The target is an aldehyde-activating protein from an unclassified Rhizobacter.

Target sequence: MHQGSCHCGAVRLTLPSTPEVATDCNCSLCRRIGGPWVYFEFGTVTIEGHPGSTEAYVQGDKTLRTIRCRHCGCVTHWEPIDVKAGARHGVHLGNFDPRLIASVRVRKFDGADTWKFLDE

Starting nanobody, numbered sequentially along its chain: QVQLQESGGGLVQPGGSLRLSCAASGSIASMLYVGWYRQPPGKQREWVATILYDGSTYYADSVKGRFAISRDNAKNTVYLQMNDLKPEDTAVYYCNAYSTESNSWGQGTQVTVSS

Backbone model:
Amino acid sequence: MHQGSCHCGAVRLTLPSTPEVATDCNCSLCRRIGGPWVYFEFGTVTIEGHPGSTEAYVQGDKTLRTIRCRHCGCVTHWEPIDVKAGARHGVHLGNFDPRLIASVRVRKFDGADTWKFLDE
Amino acid sequence: QVQLQESGGGLVQPGGSLRLSCAASGSIASMLYVGWYRQPPGKQREWVATILYDGSTYYADSVKGRFAISRDNAKNTVYLQMNDLKPEDTAVYYCNAYSTESNSWGQGTQVTVSS
């Protein structure tokens, strides 16, 4: 099991399985907060300290809440606003051991312009 | 804050069935998801099943086809029907309910699958 946390430890995440692929998005928000991101079905990632120790940010088309620790500011994940079939979590791998990041295939995604993966 | 209490655990032979219940102290109709996790002896808690606000369900690969999650919003209760039980299903089972206001866990119920 892969466990991660924000820098201060108030928000802790446990992945339901080992991710094989992560997304490195270049959109305006992701350029500022980093990544890469892994995705799981909504409700399958264990997240302790949320919502009690977190704040949400909503922008753009207002389809997701980007979640950060209220104490240390680390972005930990995002979650969908409209919860329906196919809904997913986005989990920020910067909150995990760097060896996990090194072990996953990172795909670059052009969220700023084309909304397409760039490495294919 | 919604409080959750699991019940329905017990000792069962391999191939048997159990139905777990999770009673909530308040409304679960507005919960974005409700789910079941389990903690096998000496292991970390692992995800089992989730039912979303719209009724969609997801299952861990190890339980697909054998387990079914459901919710009864009128009774504020979530169920886990467990069929074709195997020794590796032995664990403490926890229910979980999440909204943007709260993330609640029950105290757990023991399931033991042994001959």

All structures and effects described here came from computation, and none was measured in an experiment.

The first trial changed the nanobody's tyrosine 98 to leucine. This CDR3 residue lay against the target's Phe42, His50 and Glu79, and hydrogen-bonded to the latter two. The modelled interface deteriorated sharply, and the starting sequence remained the parent sequence. The variant could not be placed reliably on the target. Leucine is hydrophobic but has neither a ring nor a hydroxyl, so it probably could not reproduce tyrosine's mix of packing and hydrogen bonding.

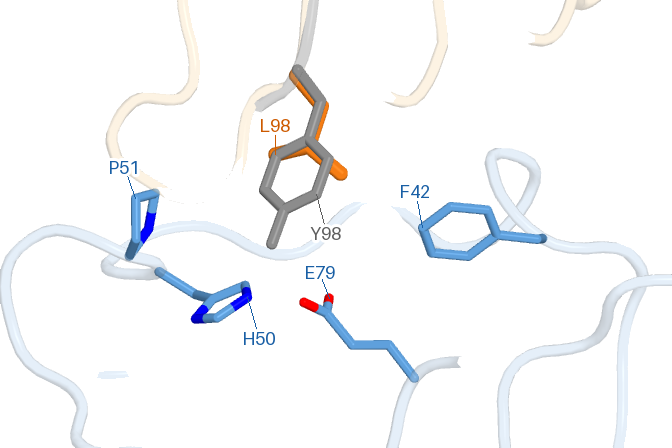
Tyrosine 98 to leucine beside Phe42, His50, Pro51 and Glu79, with the old side chain gray, the new one orange and target residues blue. Throughout, dashed lines are the polar contacts of just the one model drawn; the text counts only contacts that most of the models share.

Trial 2 combined two CDR2 mutations, threonine 50 to asparagine and tyrosine 58 to leucine. Thr50 touched the target's Gly43 and hydrogen-bonded to its backbone, while Tyr58 rested on Glu41 and bonded to the backbone of Gly86. The pair was predicted to be strongly deleterious and was dropped. No dependable binding mode emerged. Either mutation could have disturbed a backbone hydrogen bond, and their effects could not be separated.

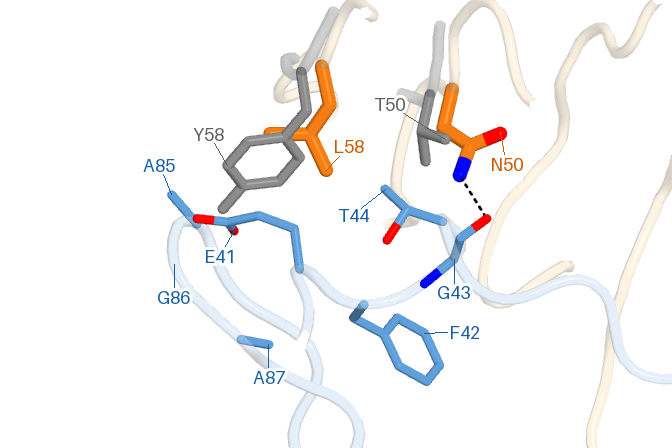
Threonine 50 to asparagine and tyrosine 58 to leucine, near the target's Glu41, Gly43 and Gly86.

In trial 3, aspartate 54 to serine altered a CDR2 residue that contacted Lys84 in a target loop and hydrogen-bonded to the backbone of Ala85. This was predicted to weaken binding greatly, so the parent sequence stood. The model found no convincing position for the variant. In this background, the nanobody may have depended on that hydrogen bond or on a negative charge near the lysine.

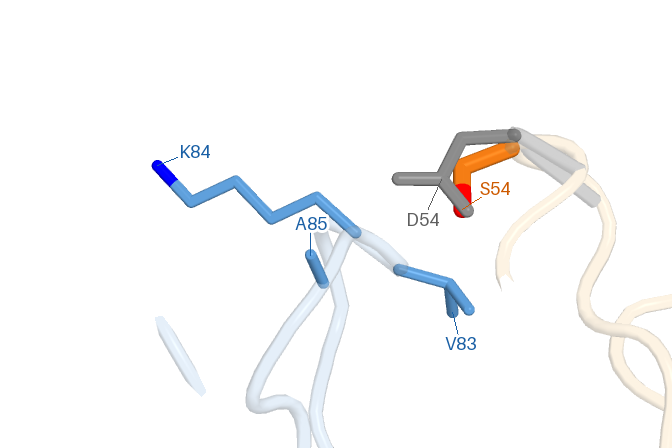
Aspartate 54 to serine, with the target's Val83, Lys84 and Ala85.

Trial 4 paired leucine 52 to phenylalanine with tyrosine 98 to histidine. Leu52, in CDR2, sat against the target's Phe42 and Val83, and Tyr98 reached Phe42, His50 and Glu79. A large loss of affinity was expected, and neither mutation was kept. The arrangement of the complex became uncertain. A bulkier residue at 52 might have crowded the hydrophobic patch, or a shorter one at 98 might have loosened it.

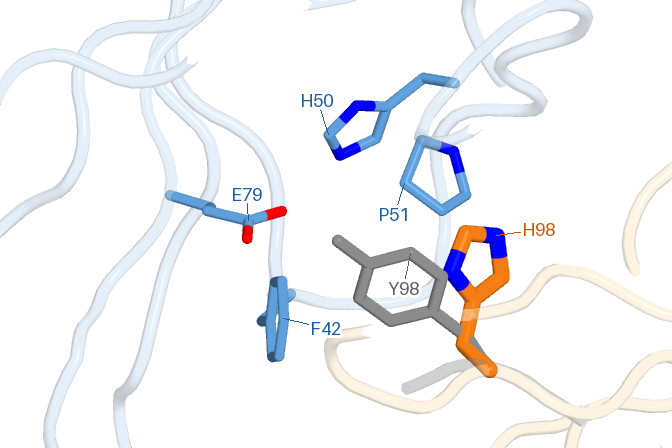
Tyrosine 98 to histidine, among the target's Phe42, His50, Pro51 and Glu79.

Trial 5 changed asparagine 103 to arginine in CDR3, where the asparagine hydrogen-bonded to the backbone of Ile47 in a target strand. The modelled interface deteriorated severely, and the mutation was discarded. With no trustworthy model of the complex, the cause was unclear, though a long, positively charged side chain may have been hard to accommodate there.

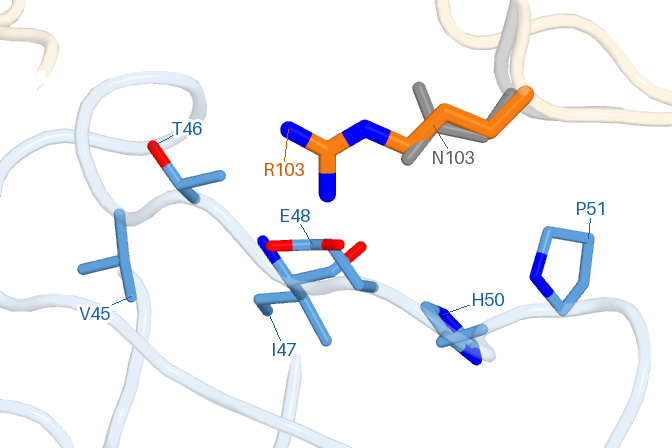
Asparagine 103 to arginine, near the target's Thr46, Ile47, Glu48 and His50.

Serine 56 to glycine, in trial 6, removed a small CDR2 side chain that lay against the target's Ala85. The mutation was predicted to be neutral, and the parent sequence was retained. Gly56 only grazed Ala85, which suggested that the serine's contact contributed little.

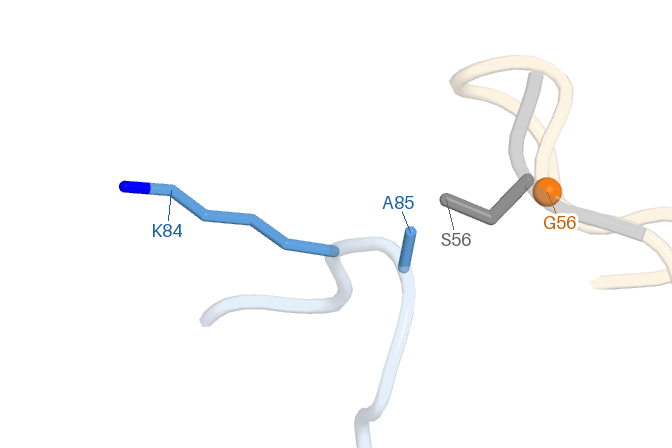
Serine 56 to glycine, beside the target's Lys84 and Ala85.

Trial 7 introduced tyrosine 58 to asparagine and threonine 100 to phenylalanine. Tyr58 contacted the target's Glu41 and bonded to the Gly86 backbone, while Thr100, in CDR3, only brushed Pro51, Arg65 and Glu79. The modelled interface improved, and this variant became the parent sequence.

Asn58 kept the Glu41 contact without the hydrogen bond, and Phe100 settled against the target's Arg65, Glu79 and Ile81. Elsewhere, Asp54 gained contact with the target's Ala85, Leu52 drew away from Val83, and Tyr98 lost its packing with Glu79. An aromatic ring can cover both isoleucine and the nonpolar stems of charged side chains, a plausible source of the gain, but this trial could not divide the credit between the mutations.

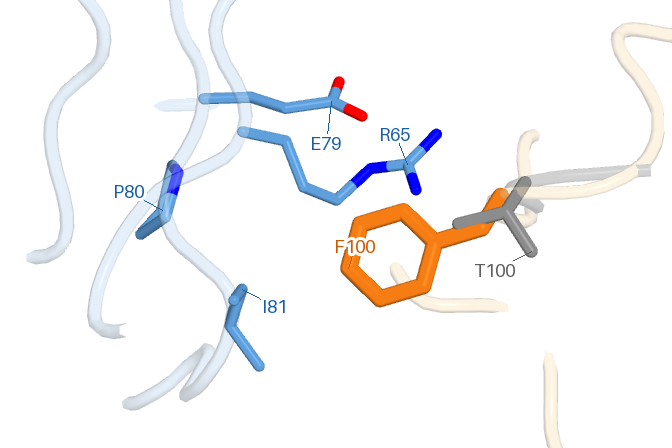
Threonine 100 to phenylalanine, with the target's Arg65, Glu79, Pro80 and Ile81.

Trial 8 tested tyrosine 98 to leucine in the new parent sequence, where Tyr98 touched the target's Phe42 and His50 and hydrogen-bonded to His50 and Glu79. Predicted binding weakened drastically, and the tyrosine stayed. Again the nanobody could not be positioned with confidence, so the added ring at 100 apparently did not replace what Tyr98 supplied.

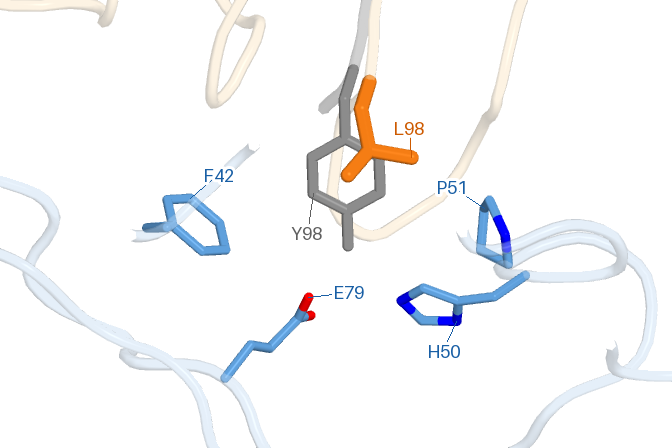
Tyrosine 98 to leucine, shown with the target's Phe42, His50, Pro51 and Glu79.

Leucine 32 to proline followed in trial 9. In the parent sequence, this CDR1 leucine made a hydrophobic contact with the target's Val83. The mutation was expected to reduce affinity greatly and was not adopted. It left no well-defined complex. Proline is shorter and restricts the backbone, so it may have both given up the contact and distorted the loop.

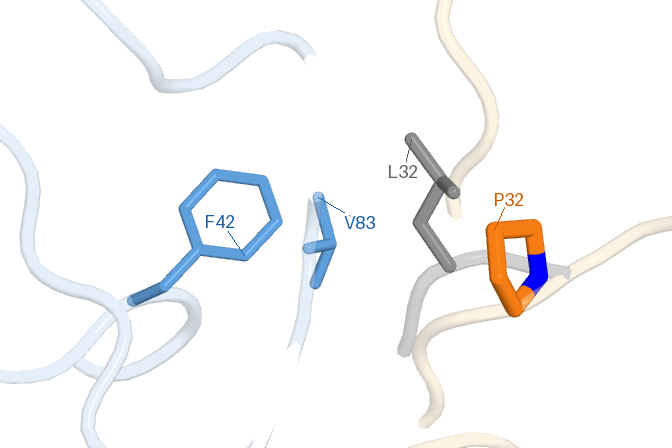
Leucine 32 to proline, near the target's Phe42 and Val83.

Trial 10 changed phenylalanine 100 to isoleucine, replacing the ring that rested on the target's Arg65, Glu79 and Ile81. This was predicted to be deleterious, and Phe100 was kept. Ile100 made only glancing contact with Pro51, Arg65 and Glu79, just as threonine had. Hydrophobicity alone therefore seemed insufficient. Threonine and isoleucine both branch close to the backbone, and this site probably needed the reach and flat face of a ring.

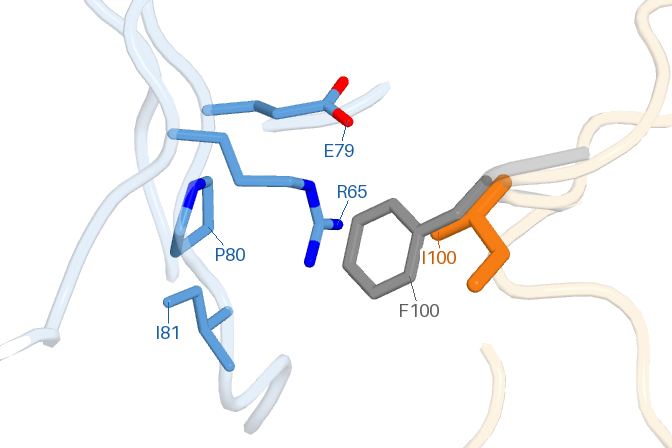
Phenylalanine 100 to isoleucine, with the target's Arg65, Glu79, Pro80 and Ile81.

In trial 11, tyrosine 98 to histidine was made alone, at the residue spanning the target's Phe42, His50 and Glu79. The modelled interface deteriorated, leaving the parent sequence in place. His98 still touched the target's His50 and bonded to Glu79, but lost the Phe42 contact and the hydrogen bond to His50. Leu52 regained the target's Val83, while Asp54 slipped off Ala85 and Phe100 off Glu79. A smaller polar ring apparently did part of tyrosine's job, which may explain why it cost less than leucine.

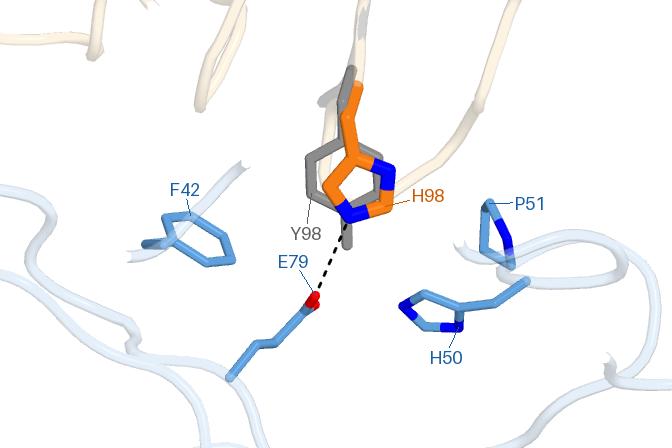
Tyrosine 98 to histidine, beside the target's Phe42, His50, Pro51 and Glu79.

Trial 12 combined leucine 32 to proline with aspartate 54 to glycine. Leu32 contacted the target's Val83, and Asp54 lay along Lys84 and Ala85, bonding to the latter's backbone. Together they were predicted to weaken binding severely, and both were dropped. No reliable complex was obtained. The proline had been very damaging alone, so little could be learned about the glycine.

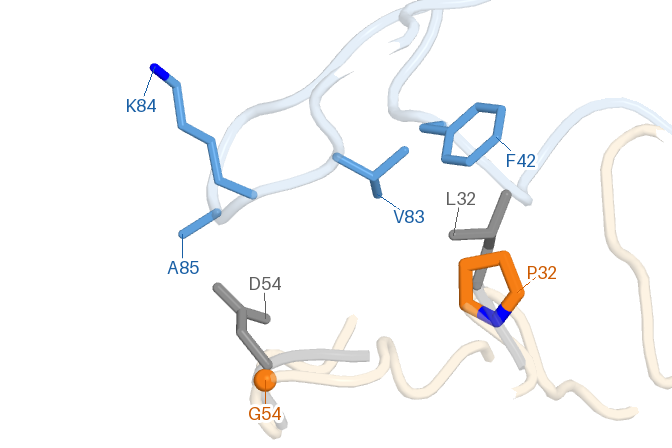
Leucine 32 to proline and aspartate 54 to glycine, with the target's Phe42, Val83, Lys84 and Ala85.

Trial 13 changed asparagine 103 to methionine. By then, Asn103 hydrogen-bonded to the backbone of both Ile47 and His50 on the target. The mutation was expected to enhance affinity and entered the parent sequence. Met103 gave up those bonds and only skimmed the target's Ile47, His50 and Pro51, but Tyr98 gained packing with Pro51 and Glu79. Methionine's own contacts did not explain the gain, which may have come from a better seating of Tyr98. In hindsight, arginine's charge or bulk looked a likelier problem than its loss of asparagine's bond, although the backgrounds differed.

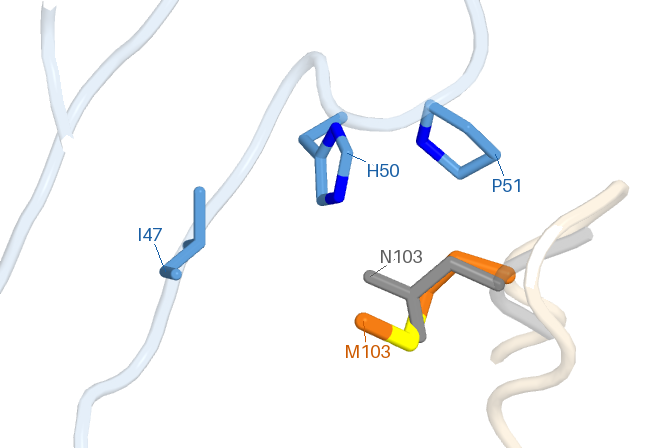
Asparagine 103 to methionine, near the target's Ile47, His50 and Pro51.

Trial 14 applied aspartate 54 to serine to this parent sequence, in which Asp54 touched the target's Lys84 and bonded to the Ala85 backbone. It was predicted to be beneficial and was carried forward. Ser54 kept the Lys84 contact without the hydrogen bond, so the contacts offered no clear reason for the improvement. The same mutation had been strongly deleterious in the model in trial 3. Perhaps the intervening changes at 58, 100 and 103 had made the aspartate dispensable, a reminder that a mutation's effect depends on the surrounding sequence.

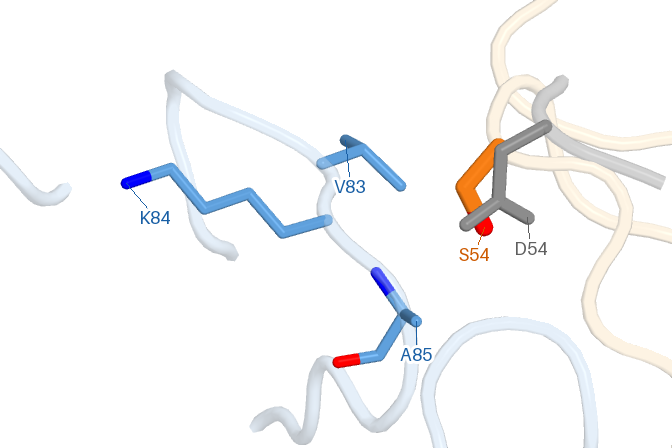
Aspartate 54 to serine, beside the target's Val83, Lys84 and Ala85.

In trial 15, serine 56 to tryptophan put a large ring in place of the small residue touching the target's Ala85. Predicted binding weakened, and the serine was retained. Trp56 contacted both Ala85 and Gly86, so touching more of the target did not help. Since glycine had been tolerated, this position seemed to suit small residues, with bulk perhaps straining the fit against the target loop.

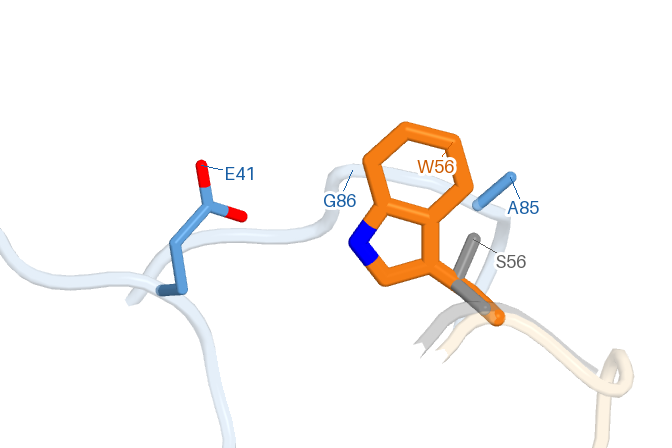
Serine 56 to tryptophan, with the target's Glu41, Ala85 and Gly86.

Trial 16 changed leucine 32 to tryptophan at the CDR1 contact with the target's Val83. The modelled interface deteriorated badly, and the parent sequence was unchanged. The variant had no credible placement on the target. Tryptophan may simply have been too large, and together with the proline result, this suggested a need for something close to leucine's size and shape.

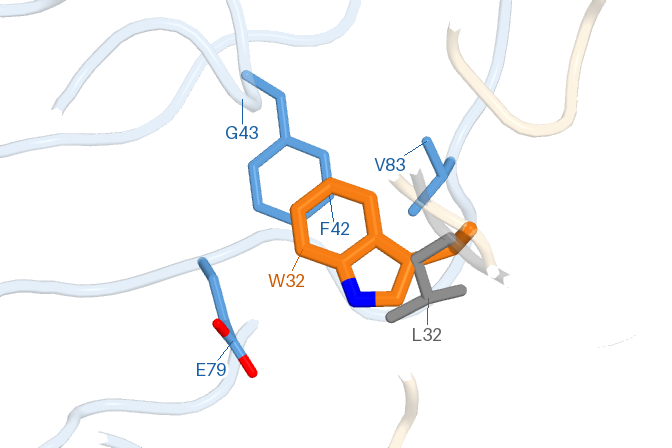
Leucine 32 to tryptophan, among the target's Phe42, Gly43, Glu79 and Val83.

Trial 17 joined asparagine 58 to glutamine with tyrosine 98 to methionine. Asn58 touched the target's Glu41 and Thr44, while Tyr98 contacted Phe42, His50, Pro51 and Glu79 and kept its hydrogen bonds. The pair was expected to reduce affinity steeply and was set aside. The model could not settle on a binding mode. Losing Tyr98 was the likelier cause, given the earlier substitutions there, but the glutamine was never tested alone.

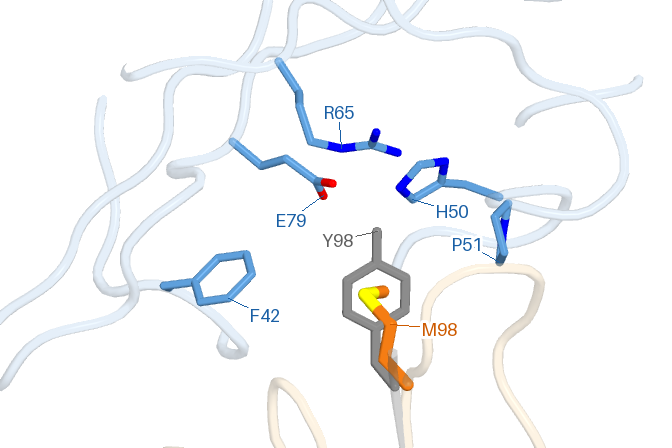
Tyrosine 98 to methionine, with the target's Phe42, His50, Pro51, Arg65 and Glu79.

Trial 18 changed tyrosine 53 to isoleucine in CDR2, where the tyrosine made only faint contact with the target's Val83. This was predicted to strengthen binding, and the variant became the parent sequence. Ile53 fitted against Val83, joining the nanobody's Leu32 and Leu52 around it. A compact aliphatic side chain probably matched the valine better than a long ring with a polar tip.

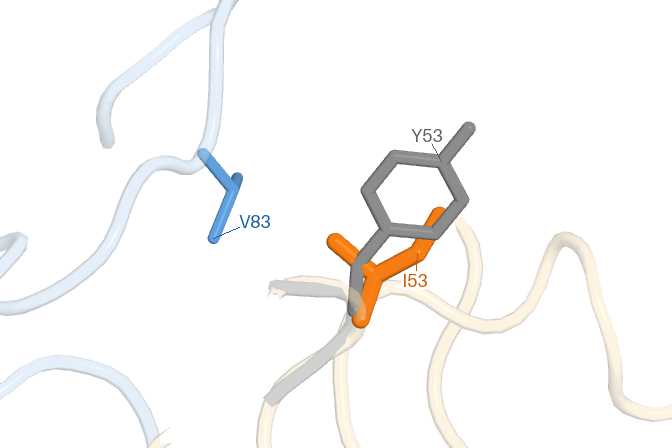
Tyrosine 53 to isoleucine, beside the target's Val83.

That variant was the best overall, carrying Ile53, Ser54, Asn58, Phe100 and Met103. Its interface was modelled with confidence, and it was predicted to bind far better than the starting nanobody.

Final sequence: QVQLQESGGGLVQPGGSLRLSCAASGSIASMLYVGWYRQPPGKQREWVATILISGSTNYADSVKGRFAISRDNAKNTVYLQMNDLKPEDTAVYYCNAYSFESMSWGQGTQVTVSS

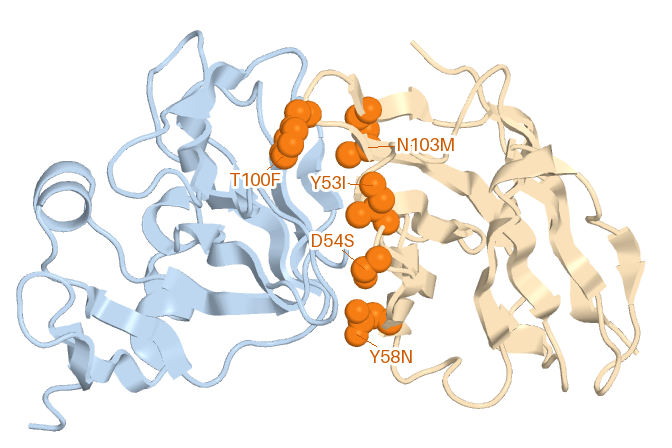
The final complex, with the target pale blue, the nanobody pale orange and side chains that differ from the start as orange spheres.

For this target, the predictions favor a binder with tyrosine at 98, whose ring meets the target's Phe42, His50 and Pro51 and whose hydroxyl can bond to His50 and Glu79. They also favor an aromatic ring at 100, over the target's Arg65, Glu79 and Ile81, and medium-sized aliphatic residues at 32, 52 and 53 around its Val83. Small side chains suit binder positions 54 and 56, along the target's Lys84 and Ala85, although serine at 54 helped only after other changes. Methionine was preferred at 103 despite little direct contact, and asparagine was accommodated at 58.

The binder's Tyr33, Tyr37, Trp47 and Thr50 covered the target's Phe42, Gly43, Thr44, Thr46 and Pro16 in both the starting and final models. None was mutated alone, so keeping them is a cautious default. The predictions argue against replacing Tyr98, and against proline or tryptophan at 32, tryptophan at 56, isoleucine at 100 and arginine at 103. Overall, they favor side chains that match the local shape of the target over those that merely add bulk or hydrogen bonds.